The target is the copper chaperone PCu(A)C from Gammaproteobacteria.

Target sequence: MIGFSRFRVSTFLLVVLLASCVPAPEGPELTFEAAWIRAAPPGHGMTAGFGTLTNHGPDAIELVGFGSPTWADVSLHRTELVDGVSRMREVESLTVPADGSVELAPGGYHLMLMMPAGPAVPGDKVTVTMTTADGRTFLHEVPVERR

Starting binder: SEEEKERERKRVEALRKQKDKRQKYVQKNGADDPEKAKLAKELLQLLLERFEELAKQGKATKKKFRKYMALFYQVMLAFDNPDATLDDLRKIVQ

A model of the two together, with the target as the first chain:
């Protein structure tokens, strides 16, 4: 009887440790945080998208494709200074480190969205799709904003 | 292939339509700086002509189409930026 009480204390500690395991978040492994698409005047027919890509998983994510059901083309670009001139160059892929982030910001990496199906005005939401090298697809709802 | 040539013709047509839309915007919004507006329209036309030449060479790929659309975007950003100079516009296409 007395010896079983001491094992019960150890059993309670083990149960407490097991009960302390928090289930993994149910959210997507890749999120596009504080994301926004620049509103553009009618007649531009294209714009840029920005935000922070956060990888909540233990493995790096390699993004190799971008799209939207409401824009004919979406691609990743980087702005670089070449002899004092800003140039935009398409980037084939982007690696988001395990448990890390990559910022898409003016003057750096950004999405280029081309040929919208309709007007893109502030307050609109755009679905942006991102595909990985290992064949996964992530969807993001991204607001159009005047910034 | 014949399918790829048709895709290249469609890309040229799409770029021409996008150039025309942008030139209309520049014409409508260029009264305060007519020299800048004239240059912006000329650069958009030059970029289309370069892409048409790529198409004649079988080089008007989807990647090249995106590059020229990005160049259009930079011209329009510089046109809309009151601090951007004529030299800033010229550098975009060089």

Every structure and effect here comes from comparing computer predictions of the interface, and none is measured.

With K63E applied, predicted binding to the target is sharply reduced. The binder's K63, on helix 3, forms a salt bridge with target E92, whereas the variant finds no reliable pose. Glutamate puts a negative charge beside the target's acidic E90 and E92, so repulsion is the likely cause.

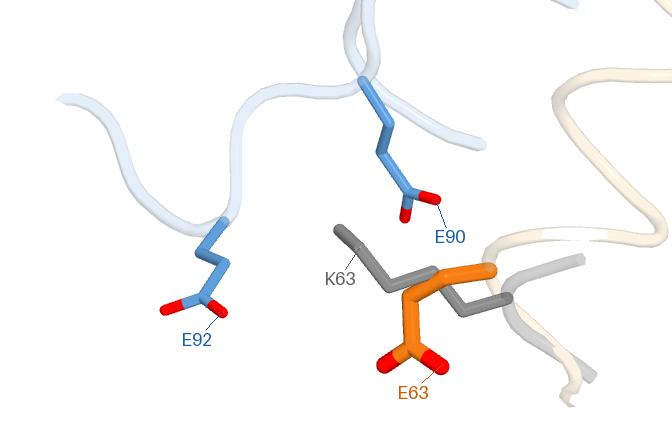
K63E near target E90 and E92, with the old side chain gray, the new one orange and target residues blue. Each close-up shows one of several predicted models, with close polar atoms joined by dashes; the discussion ignores those that don't recur across predictions.

For M69R+Q74E, the predicted binding outlook is strongly negative. On binder helix 3, M69 rests against target M46 and M114, while Q74 packs on target M88 and hydrogen-bonds to the backbone of S86 and M88. The variant cannot be placed with confidence. Both swaps bring charge to closely packed spots, and either could be responsible.

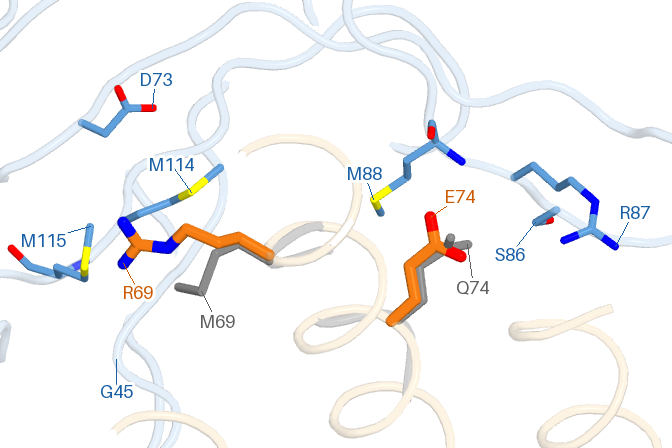
M69R+Q74E overlaid on the earlier pose, near target S86, M88, M114 and M115.

The computed binding call for K91L is no real change. On binder helix 4, leucine packs against target V85 as lysine does, and the backbone hydrogen bond to target R87 survives. Binder Y73 loses touch with target A48. The lysine's charge seems dispensable here, and the starting binder stays the best design so far.

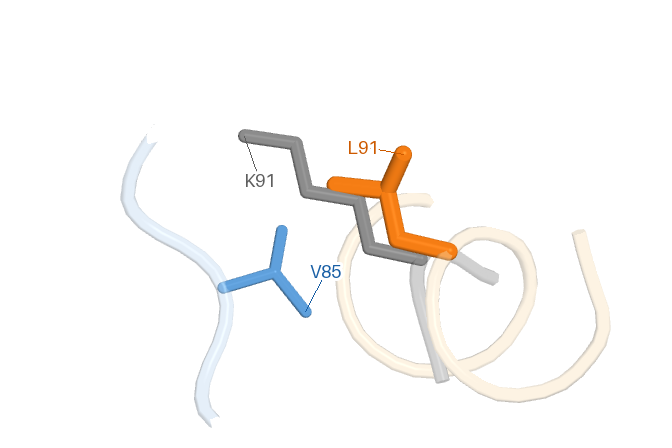
K91L beside target V85.

I read R66E+K91M as a large predicted loss for binding. The binder's R66, on helix 3, forms salt bridges with target D73 and E90 and lies against S75 and M114. No dependable pose remains. Since position 91 tolerates leucine, the charge reversal at 66 is the likelier culprit, though this pair cannot prove it.

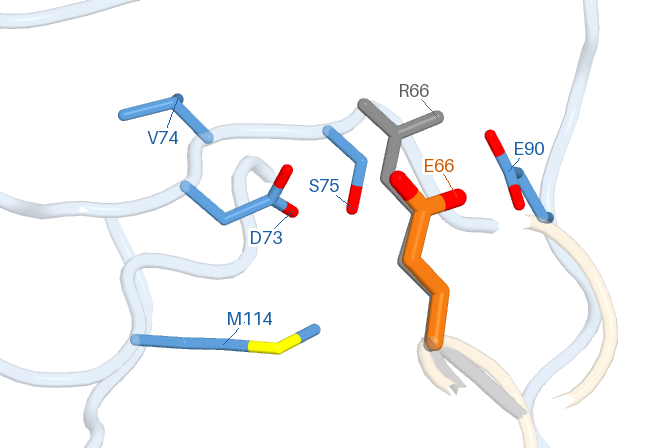
R66E overlaid on the earlier pose, near target D73, S75, E90 and M114.

With Q74L applied, binding is expected to fall steeply, and the model settles on no clear complex. Leucine could in principle pack against target M88, but it lacks the amide with which binder Q74 reaches the target's backbone. That polar link probably helps hold helix 3 in place.

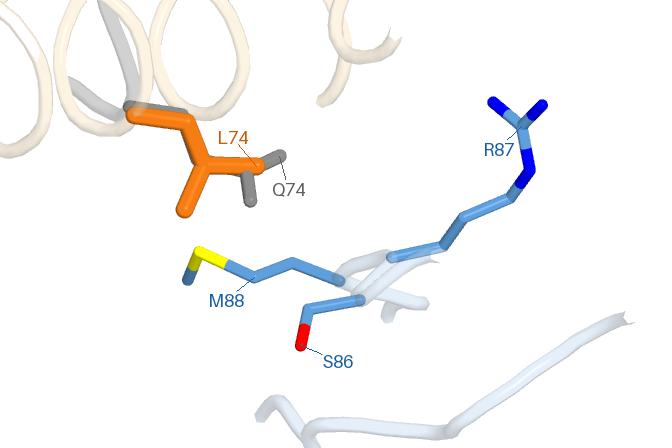
Q74L beside target S86, R87 and M88.

For K21T, the modelled binding outlook is neutral. The binder's K21, on helix 1, only grazes target G43, and threonine sits more closely against it. Glycine offers little surface to bury, which may explain why the closer fit brings no benefit.

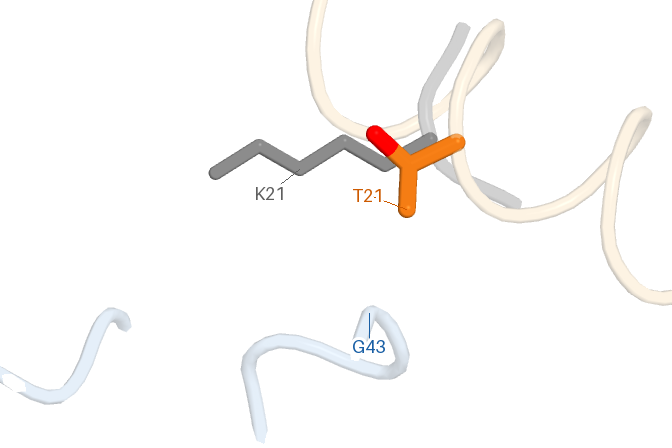
K21T beside target G43.

The predicted binding call for R22H+K63I is a gain. On binder helix 1, histidine keeps the arginine's hydrogen bond to the backbone of target H44 and its packing on H44 and M46. Nearby, binder Q18 gains hydrogen bonds to the backbone of target G43 and H44 and packs on M46. Binder I63 gives up the salt bridge to target E92 and just brushes E90. The new contacts point toward helix 1, but this variant cannot separate the swaps. Both carry forward in the new best design so far.

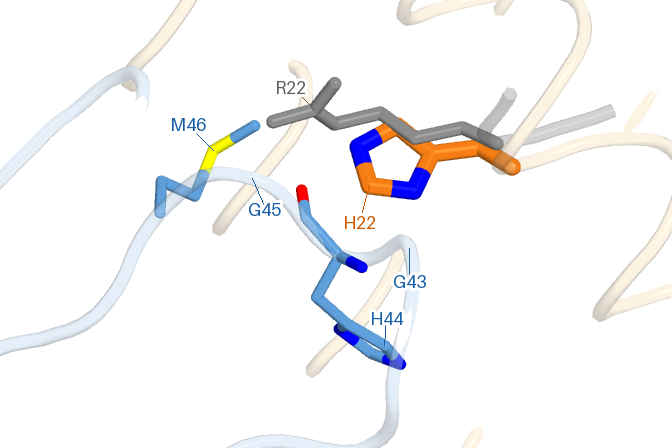
R22H beside target G43, H44 and M46.

As I see it, D88E is a non-event for predicted binding. Neither acid at this position on binder helix 4 makes lasting contact with the target, so the extra length has nothing to act on.

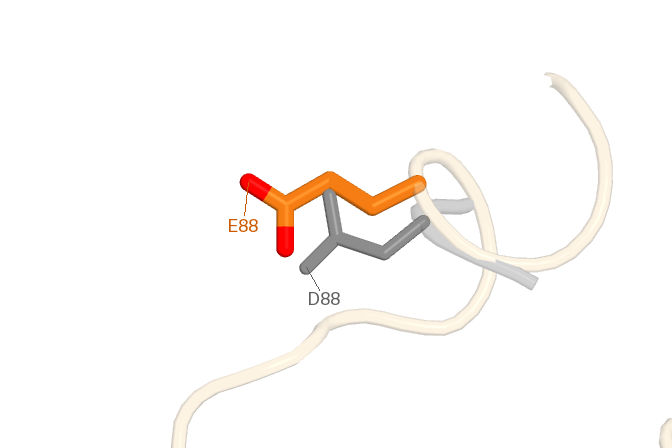
D88E, with no target residue close enough to draw.

With A70V applied, predicted binding is maintained. The binder's A70, on helix 3, barely reaches target H77, M88, M112 and M114, while valine packs against M46, H77, M88 and M112. However, binder Q18, H22 and F72 all come away from target M46. The local gain appears to be offset by looser packing nearby, and alanine stays.

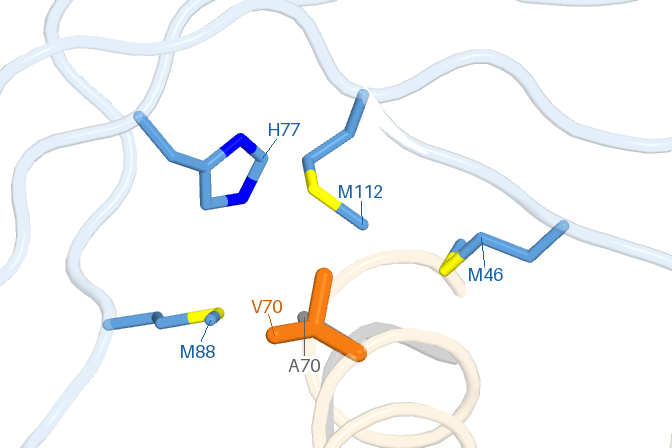
A70V among target M46, H77, M88 and M112.

For F72L+L77A, the computed binding outlook is very poor. On binder helix 3, F72 packs on target M46 and L77 skims target R38, but neither smaller replacement holds a contact. Binder H22 also loses target M46, and binder Y73 loses target A48 and M88. Removing this bulk may undermine the surrounding packing, though the blame cannot be divided between the swaps.

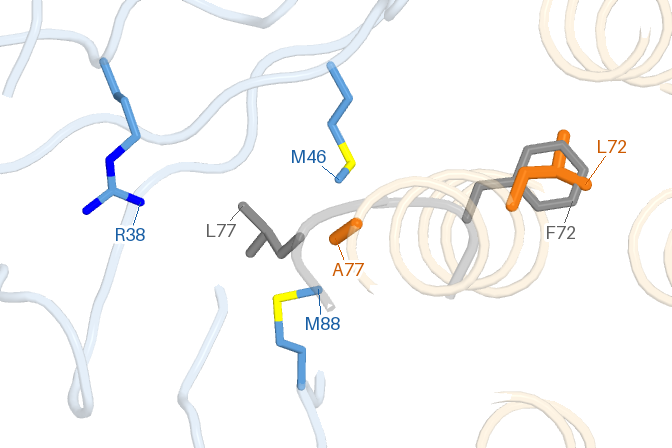
F72L+L77A near target R38, M46 and M88.

The modelled binding call for M76L is essentially no change. Leucine, on binder helix 3, rests on target H44 just as methionine does, suggesting that either medium-sized hydrophobic side chain serves. A salt bridge between binder K62 and target D73 disappears without evident cost.

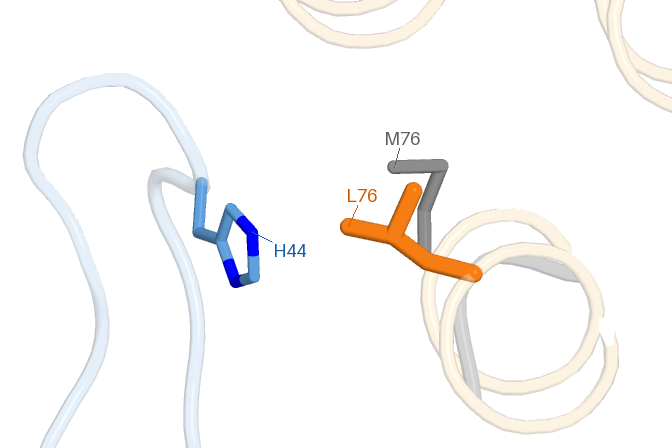
M76L beside target H44.

I take A70W to be a heavy loss for predicted binding. Where the binder's alanine hardly meets the target, tryptophan presses on target M46, A48, M88, H110 and M112. Meanwhile, binder Q18 and H22 lose target M46, and binder Y25 loses target H44. A site that tolerates valine seems too tight for this large ring, which may lever helix 1 away.

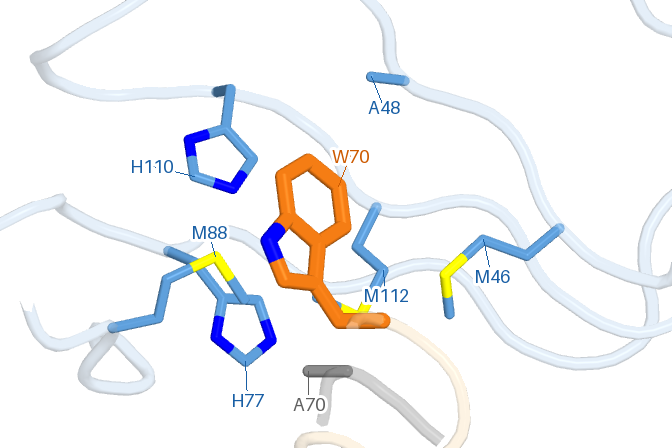
A70W among target M46, A48, M88, H110 and M112.

With Q74F applied, modelled binding is greatly reduced, leaving no trustworthy pose. In the best design so far, binder Q74 hydrogen-bonds to the backbone of target S86 and packs on M88. Like leucine, phenylalanine cannot make that bond, and its ring may also crowd the site.

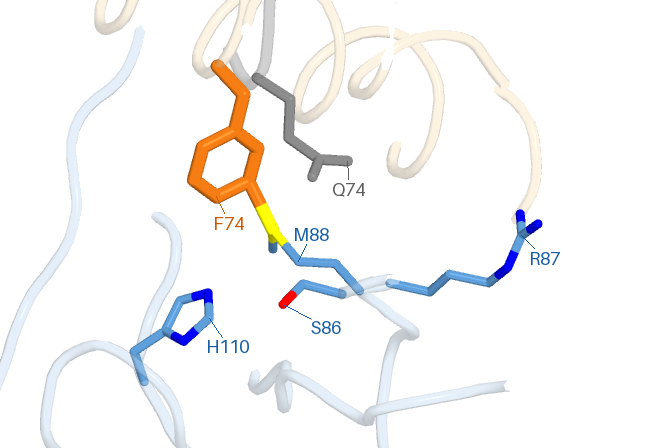
Q74F near target S86, R87, M88 and H110.

For I63K, the predicted binding outlook is positive. The binder's isoleucine only brushes target E90, and the restored lysine lightly touches both E90 and E92. Such faint contacts explain little, but a positive charge plausibly suits this acidic patch. The variant becomes the best design so far. It differs from the start only by R22H, so the earlier gain can now be credited to that swap.

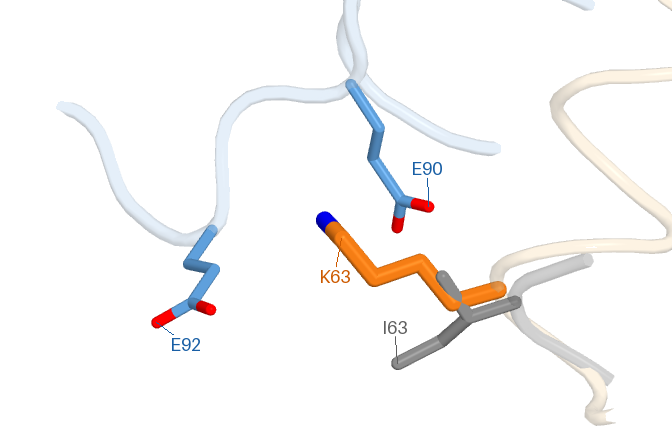
I63K near target E90 and E92.

The expected binding call for K21R is no appreciable change. Arginine lies against target G43 more closely than the binder's lysine does, while binder R66 slips off target M114. As with threonine, closer contact with this glycine seems to earn little, and lysine stays.

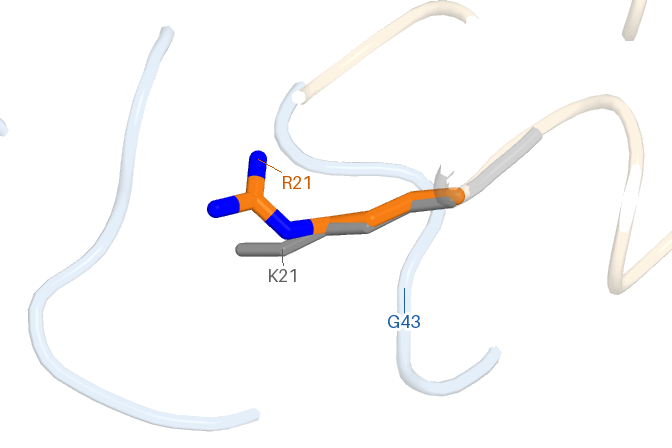
K21R beside target G43.

To my eye, Q74I is a major predicted loss for binding, with no convincing placement on the target. Isoleucine, too, removes the binder's hydrogen bond to the backbone of target S86. Hydrophobic side chains of quite different shapes now fare alike here, which points to the missing amide more than to size.

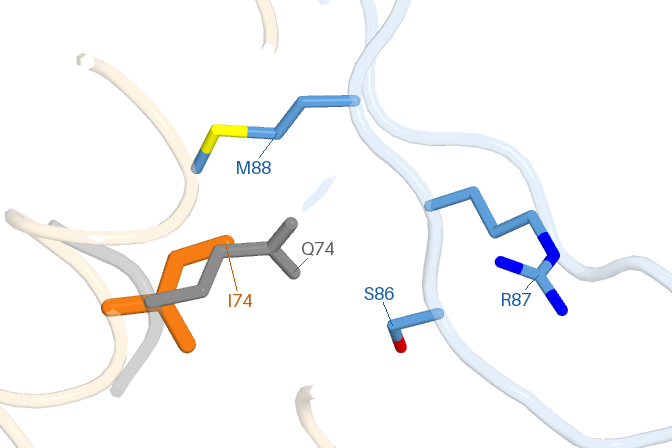
Q74I beside target S86, R87 and M88.

With R66S applied, binding is predicted to drop sharply, and the binder has no well-defined position. Serine is too short and lacks the charge to replace the arginine's salt bridges with target D73 and E90. Because this swap adds no negative charge, it suggests that losing the arginine is damaging in itself.

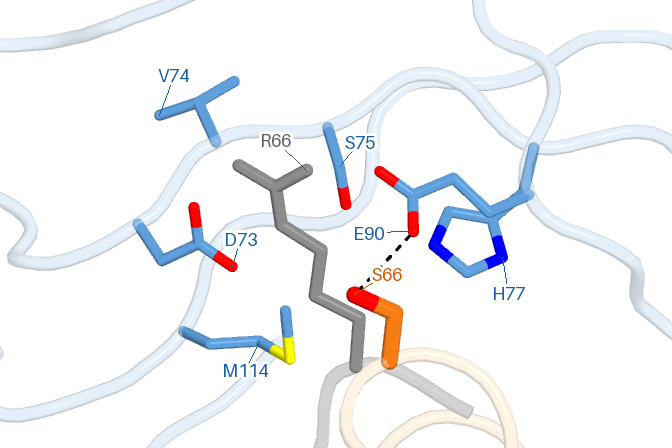
R66S near target D73, S75, E90 and M114.

For H22Q, the computed binding outlook is favorable. The binder's glutamine keeps the backbone hydrogen bond and packing with target H44 but lets go of M46. Binder Y25 gains contact with target G43, binder M69 with target M115, and binder D80 hydrogen-bonds to target H44. In exchange, binder Q18 loses its bond to target G43, binder K62 its salt bridge to target D73, and binder R66 its packing on D73. These mixed changes give no clear explanation, though side chains shorter than arginine and largely uncharged may let helix 1 settle better. The swap is kept.

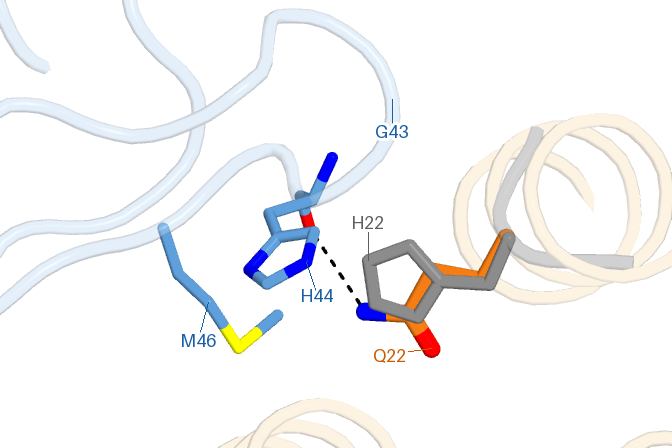
H22Q beside target G43, H44 and M46.

This last variant is the best overall, with a confidently modelled interface and far better predicted binding than the start, from which it differs only by R22Q.

Final binder: SEEEKERERKRVEALRKQKDKQQKYVQKNGADDPEKAKLAKELLQLLLERFEELAKQGKATKKKFRKYMALFYQVMLAFDNPDATLDDLRKIVQ

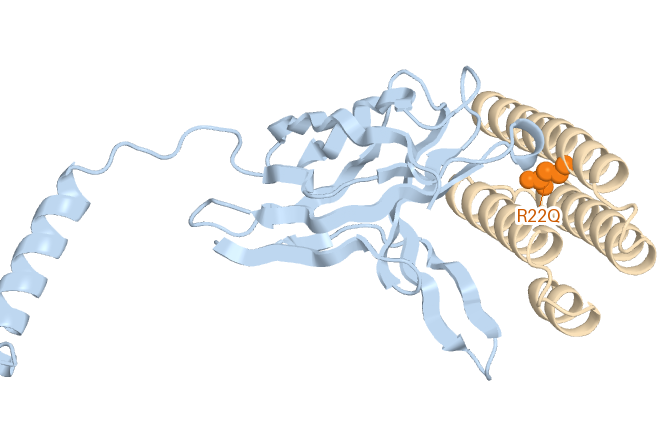
The final complex, with the target pale blue, the binder pale orange and the changed side chain as orange spheres.

Against this target, the predictions favor a binder anchored by helix 3. They call for arginine at binder position 66, facing target D73 and E90, and lysine at 63, facing E92. Glutamine at 74 supplies a hydrogen bond to the target backbone at S86. Binder F65, M69, F72 and Y73 cover the target's methionine-rich surface, with Y73 also bonding to target R38, although none of these is varied alone.

Around target H44, the predictions favor glutamine at binder position 22, ahead of histidine and then arginine, supported by binder Q18, Y25, D80 and a medium-sized hydrophobic residue at 76. The binder's C-terminal end holds target R87 through backbone hydrogen bonds, and binder positions 21, 88 and 91 tolerate the single swaps tried.

The predictions argue against an acid at binder position 63, losing the arginine at 66, hydrophobic replacements at 74, a bulky ring at 70, and shrinking 72 and 77 together. Added contact at one position is not expected to help when it costs packing nearby.